The target is the Fe-S metabolism associated domain-containing protein from Alteromonadaceae, possibly one domain of it.

Target sequence: MTTSNTPLADQLTNTRGWDNLLRQLMLAGKALEPLPAEQRSEETEVKGCQSRVWLRVSVVDNQLVMQAWSDSKILRGVLAVIQEKVRQLTKPALSEFDFSSWFEAVQLQRYLSQSRANGINEVIKQLRVQSEQPG

Starting binder, the first baseline: WVERIQAIAEDFLDIIEDDEDMDDKEFKKAFKKATKKVYKVLKKAVKQDKDDIFDGDDDDMKELLKLLANLDFDDDDAMEDFMEQVFKVYL

Modelled complex:
Amino acid sequence: MTTSNTPLADQLTNTRGWDNLLRQLMLAGKALEPLPAEQRSEETEVKGCQSRVWLRVSVVDNQLVMQAWSDSKILRGVLAVIQEKVRQLTKPALSEFDFSSWFEAVQLQRYLSQSRANGINEVIKQLRVQSEQPG
Amino acid sequence: WVERIQAIAEDFLDIIEDDEDMDDKEFKKAFKKATKKVYKVLKKAVKQDKDDIFDGDDDDMKELLKLLANLDFDDDDAMEDFMEQVFKVYL
């Protein structure tokens, strides 16, 4: 059930040209289900990100629910694409999913400076950690 | 001048974010305008401080300067490569 329910990722995969990709990434960020501002605290902040990122993951009725935010508009686009994919993954699938190859396939690597890539790796670690917690 | 480049880039991102209904022609025009603004700032910086820019061992900066020297506003690929490098170096 993971075939074509990722319209944001599909759009990026099919886009040609760096400027057009940036546009689609920015528009994707508007679809991000945000972590509410009152929940953006040191507890929810992902460490190691140059731009600030906040994340909460919970499991409701055996489905992963991800909320996130960032001060960076580009990172919000990246988070929206990740969020969309996470909605399709079970907990075992999330633990095995190769995000690195996925980012290349959807062309997100072009927008990940070293500092952004390190931050996104921390986001992925936290996704897995929080998804494995009971509750 | 670095702060000015960053501000130009952020203003462009704001335009994209604020106008979801922008058609492709308007988008390309806004992209070209942002490219020209960054070009002017960077060209002026190169003229005024050649030795600082030239003394860098930063391969990303060297690539940016090559793309700057070959920039052609009638060549979409050139503008895209230039601005991609600008975002890599400054954002």

All structures and binding outcomes described here are calculated by models; none has been measured.

## Design 1: Phe12, Leu13 and Asp24

Combining phenylalanine 12 to asparagine, leucine 13 to tryptophan (both helix 1) and aspartate 24 to asparagine (helix 2), this design is predicted to underperform the baseline by a wide margin, so the baseline stands. In the baseline, Leu13 sits against target Leu22, Met26 and Ile74, Asp24 forms a salt bridge with target Arg23, and Phe12 only grazes target Leu22. The model finds no dependable placement for the new binder, so its contacts cannot be read. One plausible reason is that tryptophan is too bulky for the space leucine fills, but the three swaps are not separated.

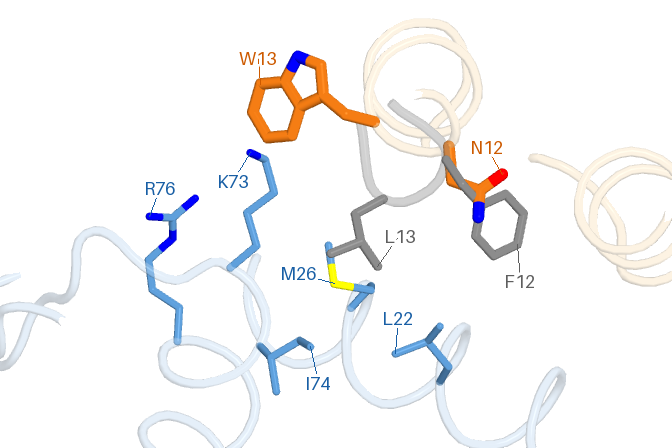
Binder swaps leucine 13 to tryptophan and phenylalanine 12 to asparagine, laid onto the earlier design's pose, near target Leu22, Met26 and Ile74; old side chains are gray, new ones orange and target residues blue. The close-ups each come from a single predicted structure, whose polar contacts are dashed; the description keeps to bonds found in a majority of the models.

## Design 2: Ile15, Glu20 and Glu26

Isoleucine 15 to glutamate (helix 1), glutamate 20 to proline (the following loop) and glutamate 26 to alanine (helix 2) yield a binder predicted to grip the target about as firmly as the baseline, which is kept. Residues 15 and 26 have no lasting contact with the target before or after. Glu20 gives up its salt bridge with target Lys30 and its packing against Leu27 and Lys30; Pro20 makes only slight contact with target Arg23 and Leu27. The loop's salt bridge therefore seems to contribute little, perhaps because a charge pair at the surface also competes with water.

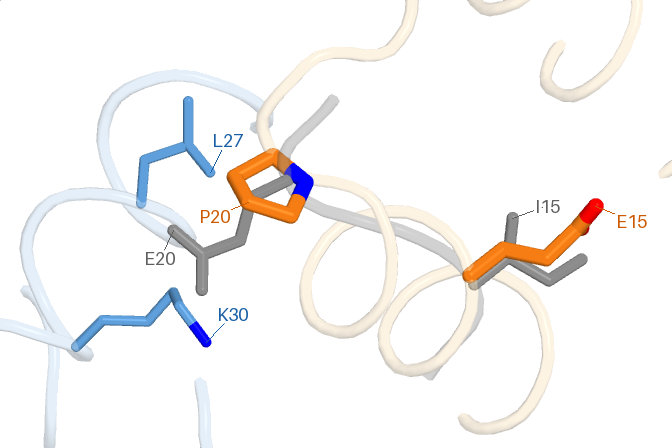
Binder swaps glutamate 20 to proline and isoleucine 15 to glutamate, with target Leu27 and Lys30.

## Design 3: Glu20, Phe27 and Phe31

Glutamate 20 to aspartate (loop), with phenylalanine 27 to methionine and phenylalanine 31 to lysine (both helix 2), is expected to weaken the complex, and the baseline is unchanged. Asp20 loses touch with target Lys30. Met27 has only a light hold on target Asp19 and Arg23, where Phe27 packed firmly. Lys31 still lies against target Trp18 and Asp19 and adds a salt bridge with Asp19. Nearby, Glu17 exchanges its salt bridge with target Arg76 for one with Lys73, while Glu10 loses its own to Lys73. The weaker contact at 27 may be what costs most, since methionine lacks phenylalanine's aromatic ring.

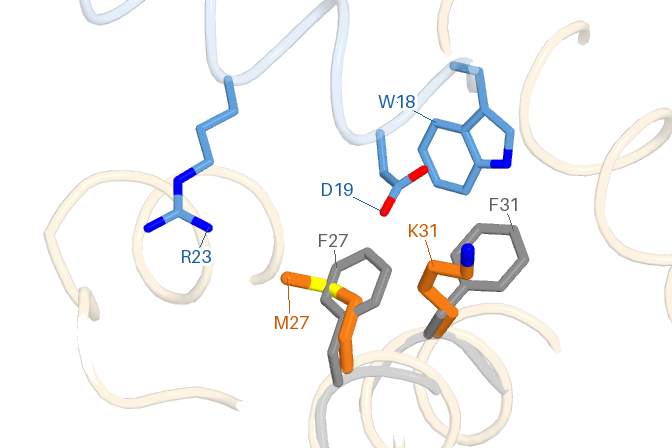
Binder swaps phenylalanine 31 to lysine and phenylalanine 27 to methionine, with the old binder laid onto the new pose, beside target Trp18, Asp19 and Arg23.

## Design 4: Glu17, Phe27 and Glu80

With glutamate 17 to alanine (helix 1), phenylalanine 27 to glutamine (helix 2) and glutamate 80 to threonine (helix 4), the design is predicted to fall far short of the baseline, which remains in place. Glu17 contacts target Lys30 and Lys73 and pairs with Arg76; Phe27 packs against target Asp19 and Arg23; Glu80 touches target Gly17 and Asp19, despite sharing Asp19's negative charge. No reliable placement emerges for the new binder. Polar glutamine is probably a poor stand-in for an aromatic ring at 27, though the other swaps may share the blame.

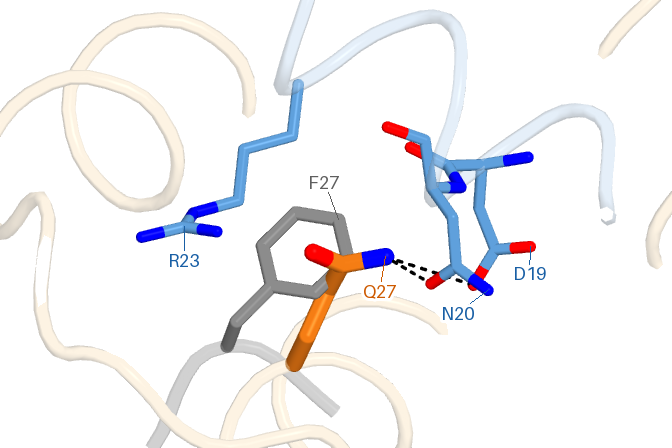
Binder swap phenylalanine 27 to glutamine, with target Asp19, Asn20 and Arg23.

## Design 5: Glu20 and Gln85

Glutamate 20 to proline (loop) and glutamine 85 to isoleucine (helix 4) yield a binder that, by prediction, holds the target about as tightly as the baseline; the baseline carries on. Position 85 has no lasting target contact with either side chain. Pro20 again forfeits the salt bridge with target Lys30, keeping slight contact with Arg23 and Leu27, and Glu80 loses its contact with target Gly17. As in design 2, the charge at position 20 appears dispensable.

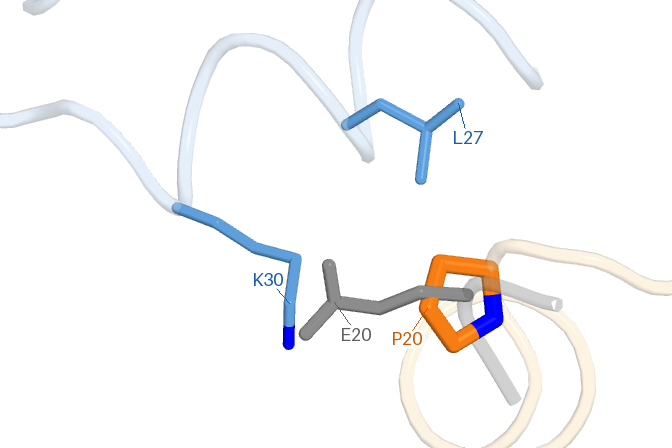
Binder swap glutamate 20 to proline, with target Leu27 and Lys30.

## Design 6: Met22, Asp23 and Leu91

Methionine 22 to glutamine and aspartate 23 to tryptophan, in the loop before helix 2, together with leucine 91 to tyrosine at the chain's end, are expected to weaken the complex severely. The baseline stays. Met22 and Leu91 use their backbones to hydrogen-bond target Arg23 and Arg116, bonds that a new side chain need not remove, and Asp23 has only marginal contact with Arg23. The new binder has no trustworthy placement, and the old contacts do not explain so large a loss.

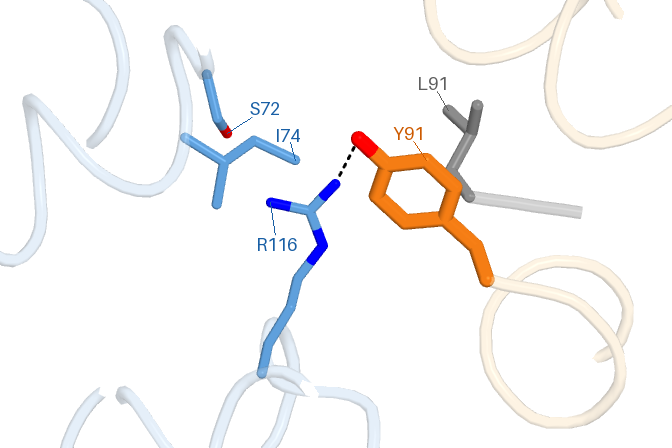
Binder swap leucine 91 to tyrosine, with target Ser72, Ile74 and Arg116.

## Design 7: Asp24, Glu84 and Phe87

Carrying aspartate 24 to valine (helix 2) plus glutamate 84 to phenylalanine and phenylalanine 87 to leucine (both helix 4), this design is predicted to underperform the baseline greatly and is not adopted. Asp24 pairs with target Arg23, and Glu84 pairs with target Arg110 while lying against Trp18. Phe87 fills space among target Trp18, Leu22 and Ile74. The model cannot settle the new complex. Two of the swaps replace an acid facing an arginine with an uncharged side chain, a likely but unisolated cause.

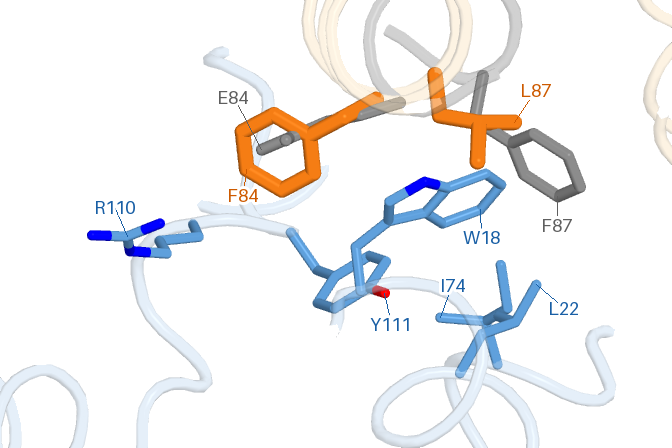
Binder swaps glutamate 84 to phenylalanine and phenylalanine 87 to leucine, around target Trp18, Leu22, Ile74 and Arg110.

## Design 8: Phe27 and Leu91

Phenylalanine 27 to valine (helix 2) and leucine 91 to glutamine (the terminal loop) yield a binder predicted to grip the target less firmly than the baseline, which is retained. Val27 still meets target Asp19 but no longer Arg23. Gln91 keeps the backbone hydrogen bond to target Arg116. Elsewhere, Ile16 gains contacts with target Leu22 and Arg23, while Glu10, Glu17 and Asp24 lose salt bridges with Lys73, Arg76 and Arg23. Valine is probably too small to cover what phenylalanine covers.

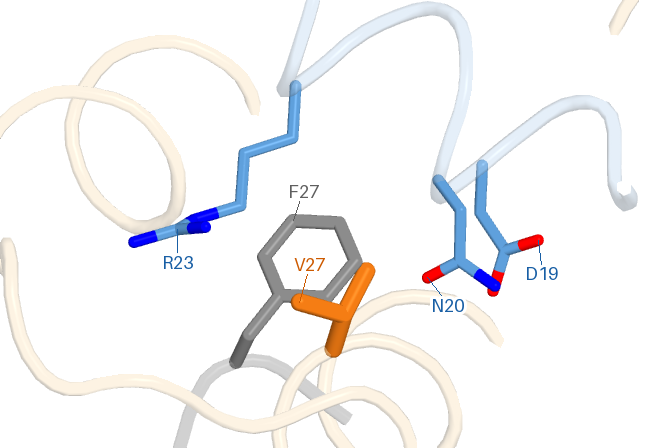
Binder swap phenylalanine 27 to valine, with target Asp19, Asn20 and Arg23.

## Design 9: Leu13, Phe31 and Phe87

Leucine 13 to tryptophan (helix 1), phenylalanine 31 to lysine (helix 2) and phenylalanine 87 to histidine (helix 4) are together expected to weaken the complex markedly, leaving the baseline as it was. All three original side chains touch hydrophobic target residues: Leu13 meets Leu22, Met26 and Ile74, Phe31 meets Trp18, and Phe87 meets Trp18, Leu22 and Ile74. No dependable placement is found afterwards. Putting more polar side chains at 31 and 87 probably suits this greasy surface poorly, but no single swap can be blamed.

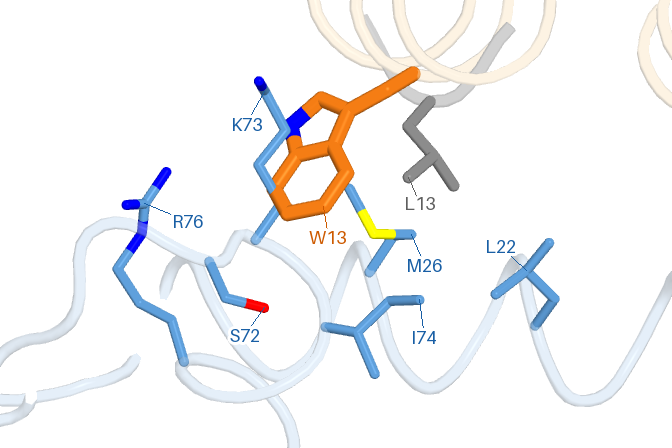
Binder swap leucine 13 to tryptophan, laid onto the earlier design's pose, near target Leu22, Met26, Lys73 and Ile74.

## Design 10: Asp14 and Phe27

With aspartate 14 to tyrosine (helix 1) and phenylalanine 27 to asparagine (helix 2), the design is predicted to do far worse than the baseline, which is kept. Asp14 forms a salt bridge with target Lys73, and Phe27 packs against target Asp19 and Arg23. The new complex is unresolved. Tyrosine cannot supply the lost negative charge, and asparagine is small and polar where a ring sat; either could plausibly matter.

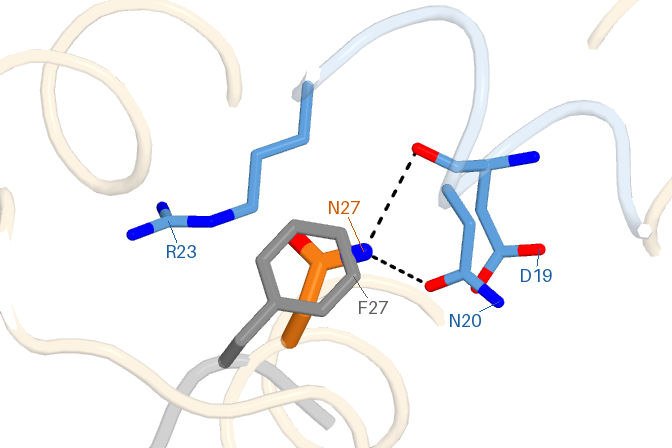
Binder swap phenylalanine 27 to asparagine, with target Asp19, Asn20 and Arg23.

## Design 11: Leu13, Asp23 and Glu80

Leucine 13 to tryptophan (helix 1), aspartate 23 to phenylalanine (loop) and glutamate 80 to arginine (helix 4) yield a binder predicted to grip the target much less firmly than the baseline, so nothing is carried forward. Arginine at 80 would bring a positive charge towards target Asp19, yet any such benefit does not rescue the design. The model gives no reliable placement. The bulk of Trp13 near target Leu22, Met26 and Ile74 is again a possible cause, not a proven one.

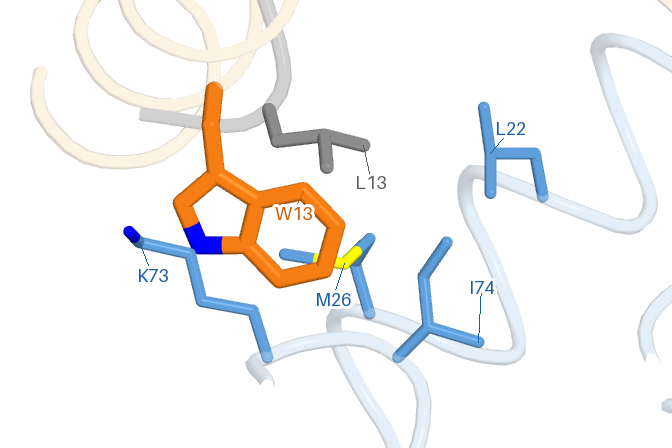
Binder swap leucine 13 to tryptophan, laid onto the earlier design's pose, near target Leu22, Met26, Lys73 and Ile74.

## Design 12: Glu17 and Glu80

Glutamate 17 to leucine (helix 1) and glutamate 80 to asparagine (helix 4) are expected to strengthen the complex, and both join the baseline. Leu17 loses the salt bridge with target Arg76 but packs against Met26, Lys30 and Lys73, and its backbone keeps the hydrogen bond to Lys30. Asn80 lies against target Trp18 and Asp19, and its side chain hydrogen-bonds their backbones. Removing Glu80's negative charge from beside Asp19 likely helps, though the two swaps' shares are unknown.

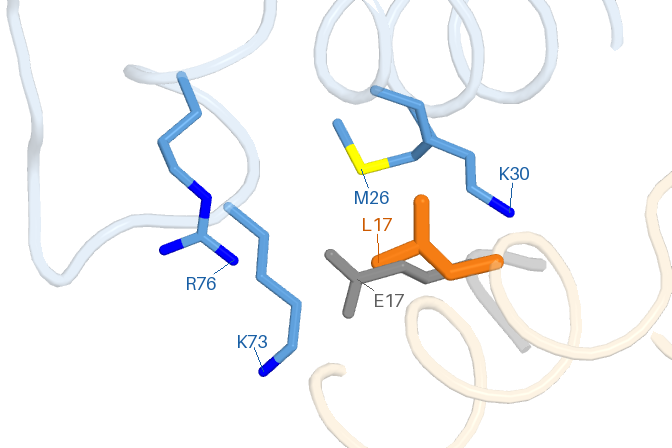
Binder swap glutamate 17 to leucine, with target Met26, Lys30, Lys73 and Arg76.

## Design 13: Asp23, Asp55 and Asp75

Bearing three loop swaps, aspartate 23 to tyrosine, aspartate 55 to glycine and aspartate 75 to serine, this design is predicted to outperform the baseline and replaces it. The contacts do not say why. Tyr23 touches target Arg23 as slightly as Asp23 did, positions 55 and 75 have no lasting target contact, and Asn80 even loses its hydrogen bond to the backbone of target Trp18.

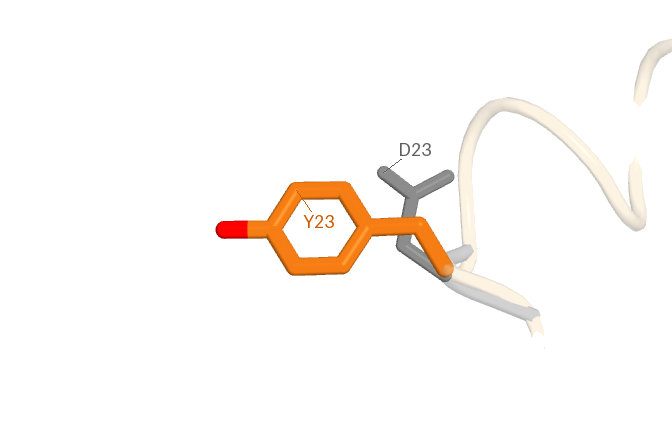
Binder swap aspartate 23 to tyrosine, with no target residue close enough to be drawn.

## Design 14: Asp21 and Glu84

Aspartate 21 to glutamate (loop) and glutamate 84 to lysine (helix 4) yield a binder predicted to hold the target far less firmly than the baseline, which stands. Asp21 only brushes target Arg23, and its swap preserves the charge. Glu84 pairs with target Arg110 and rests on Trp18. The new binder cannot be placed with confidence. Lysine probably repels Arg110, making position 84 the likelier culprit.

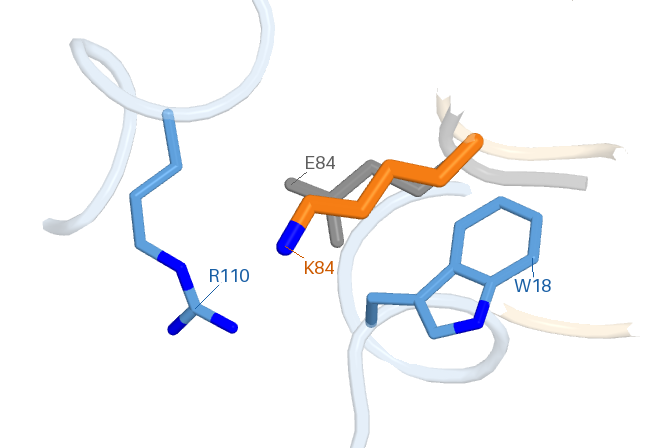
Binder swap glutamate 84 to lysine, with target Trp18 and Arg110.

## Design 15: Glu10, Glu84 and Phe87

Glutamate 10 to glutamine (helix 1), with glutamate 84 to tryptophan and phenylalanine 87 to valine (both helix 4), is expected to weaken the complex badly; the baseline is unchanged. Glu10 pairs with target Lys73 and Glu84 with Arg110, while Phe87 packs among target Trp18, Leu22 and Ile74. No clear placement follows the swaps. Two negative charges facing positive residues disappear, a probable but unseparated cause.

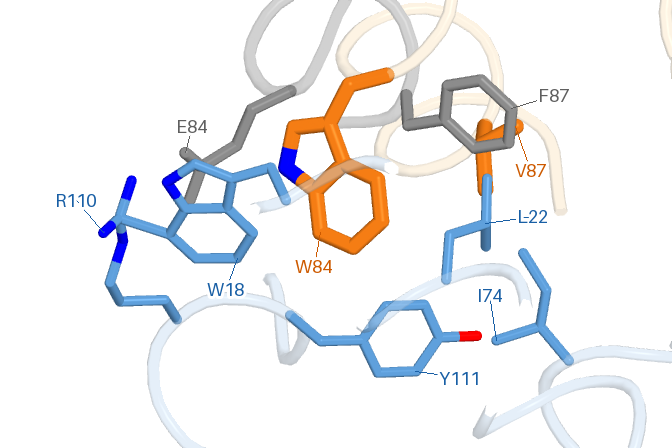
Binder swaps phenylalanine 87 to valine and glutamate 84 to tryptophan, around target Trp18, Leu22, Ile74 and Arg110.

## Design 16: Glu3, Phe12 and Glu20

Uniting glutamate 3 to glycine and phenylalanine 12 to leucine (both helix 1) with glutamate 20 to proline (loop), this design is predicted to outperform the baseline, and all three swaps are adopted. Position 3 has no lasting target contact. Leu12 touches target Leu22 more lightly than Phe12 did, and Pro20 gives up the salt bridge with Lys30. Ile16 gains contact with Leu22, but Asn80 loses its hydrogen bond to the backbone of Asp19. These mixed changes do not clearly explain the gain.

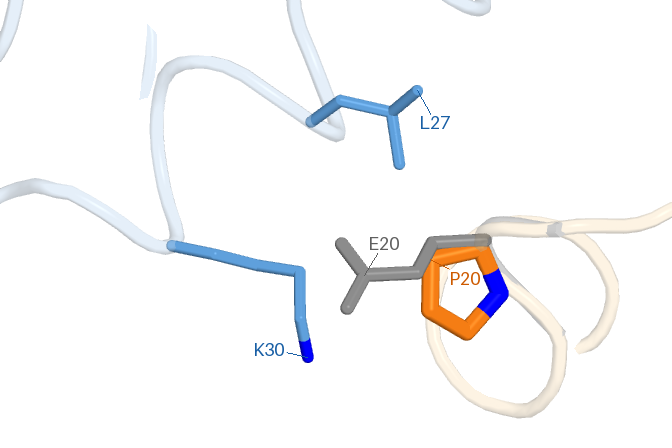
Binder swap glutamate 20 to proline, with target Leu27 and Lys30.

Design 16 is the overall best, and is predicted to bind far better than the starting binder.

Final binder: WVGRIQAIAEDLLDIILDDPDMYDKEFKKAFKKATKKVYKVLKKAVKQDKDDIFGGDDDDMKELLKLLANLDFDSDDAMNDFMEQVFKVYL

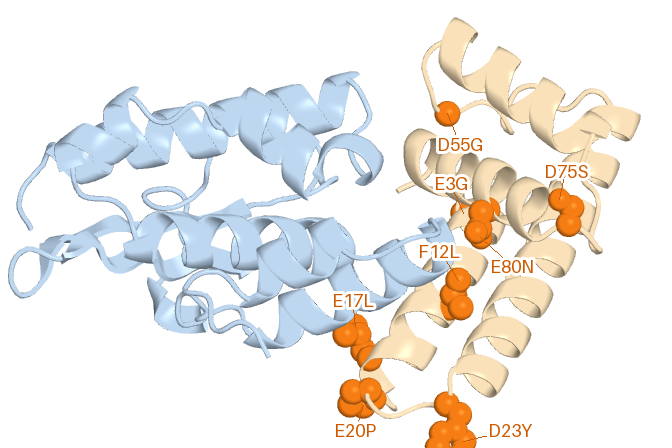
The whole final complex, with the target in pale blue, the binder in pale orange and the side chains that differ from the start as orange spheres.

## What this target wants from a binder

The predictions favor a greasy core ringed by acids. Leu13, Ile16 and Leu17 on helix 1 cover target Leu22, Met26 and neighboring side chains, while Phe27, Phe31, Met83 and Phe87 cover the stretch around Trp18 and Asp19, with Phe87 reaching Leu22 and Ile74. Phenylalanine looks best kept at 27: methionine, valine, glutamine and asparagine all appear in weaker designs. The same holds for leucine, histidine and valine at 87, for lysine at 31 and for tryptophan at 13, though always alongside other swaps.

Acids suit the positions facing the target's basic residues: Glu10 and Asp14 at Lys73, Asp24 at Arg23, and Glu84 at Arg110. Every design that replaces one is predicted to be much weaker, again never in isolation. Not every acid earns its place, however. Leucine at 17 and asparagine at 80 are favored as a pair, the latter beside target Asp19, where another negative charge is best avoided. Proline is tolerated at 20. The gains that came with swaps at 3, 12, 23, 55 and 75 remain unexplained, and are better treated as leads than as rules.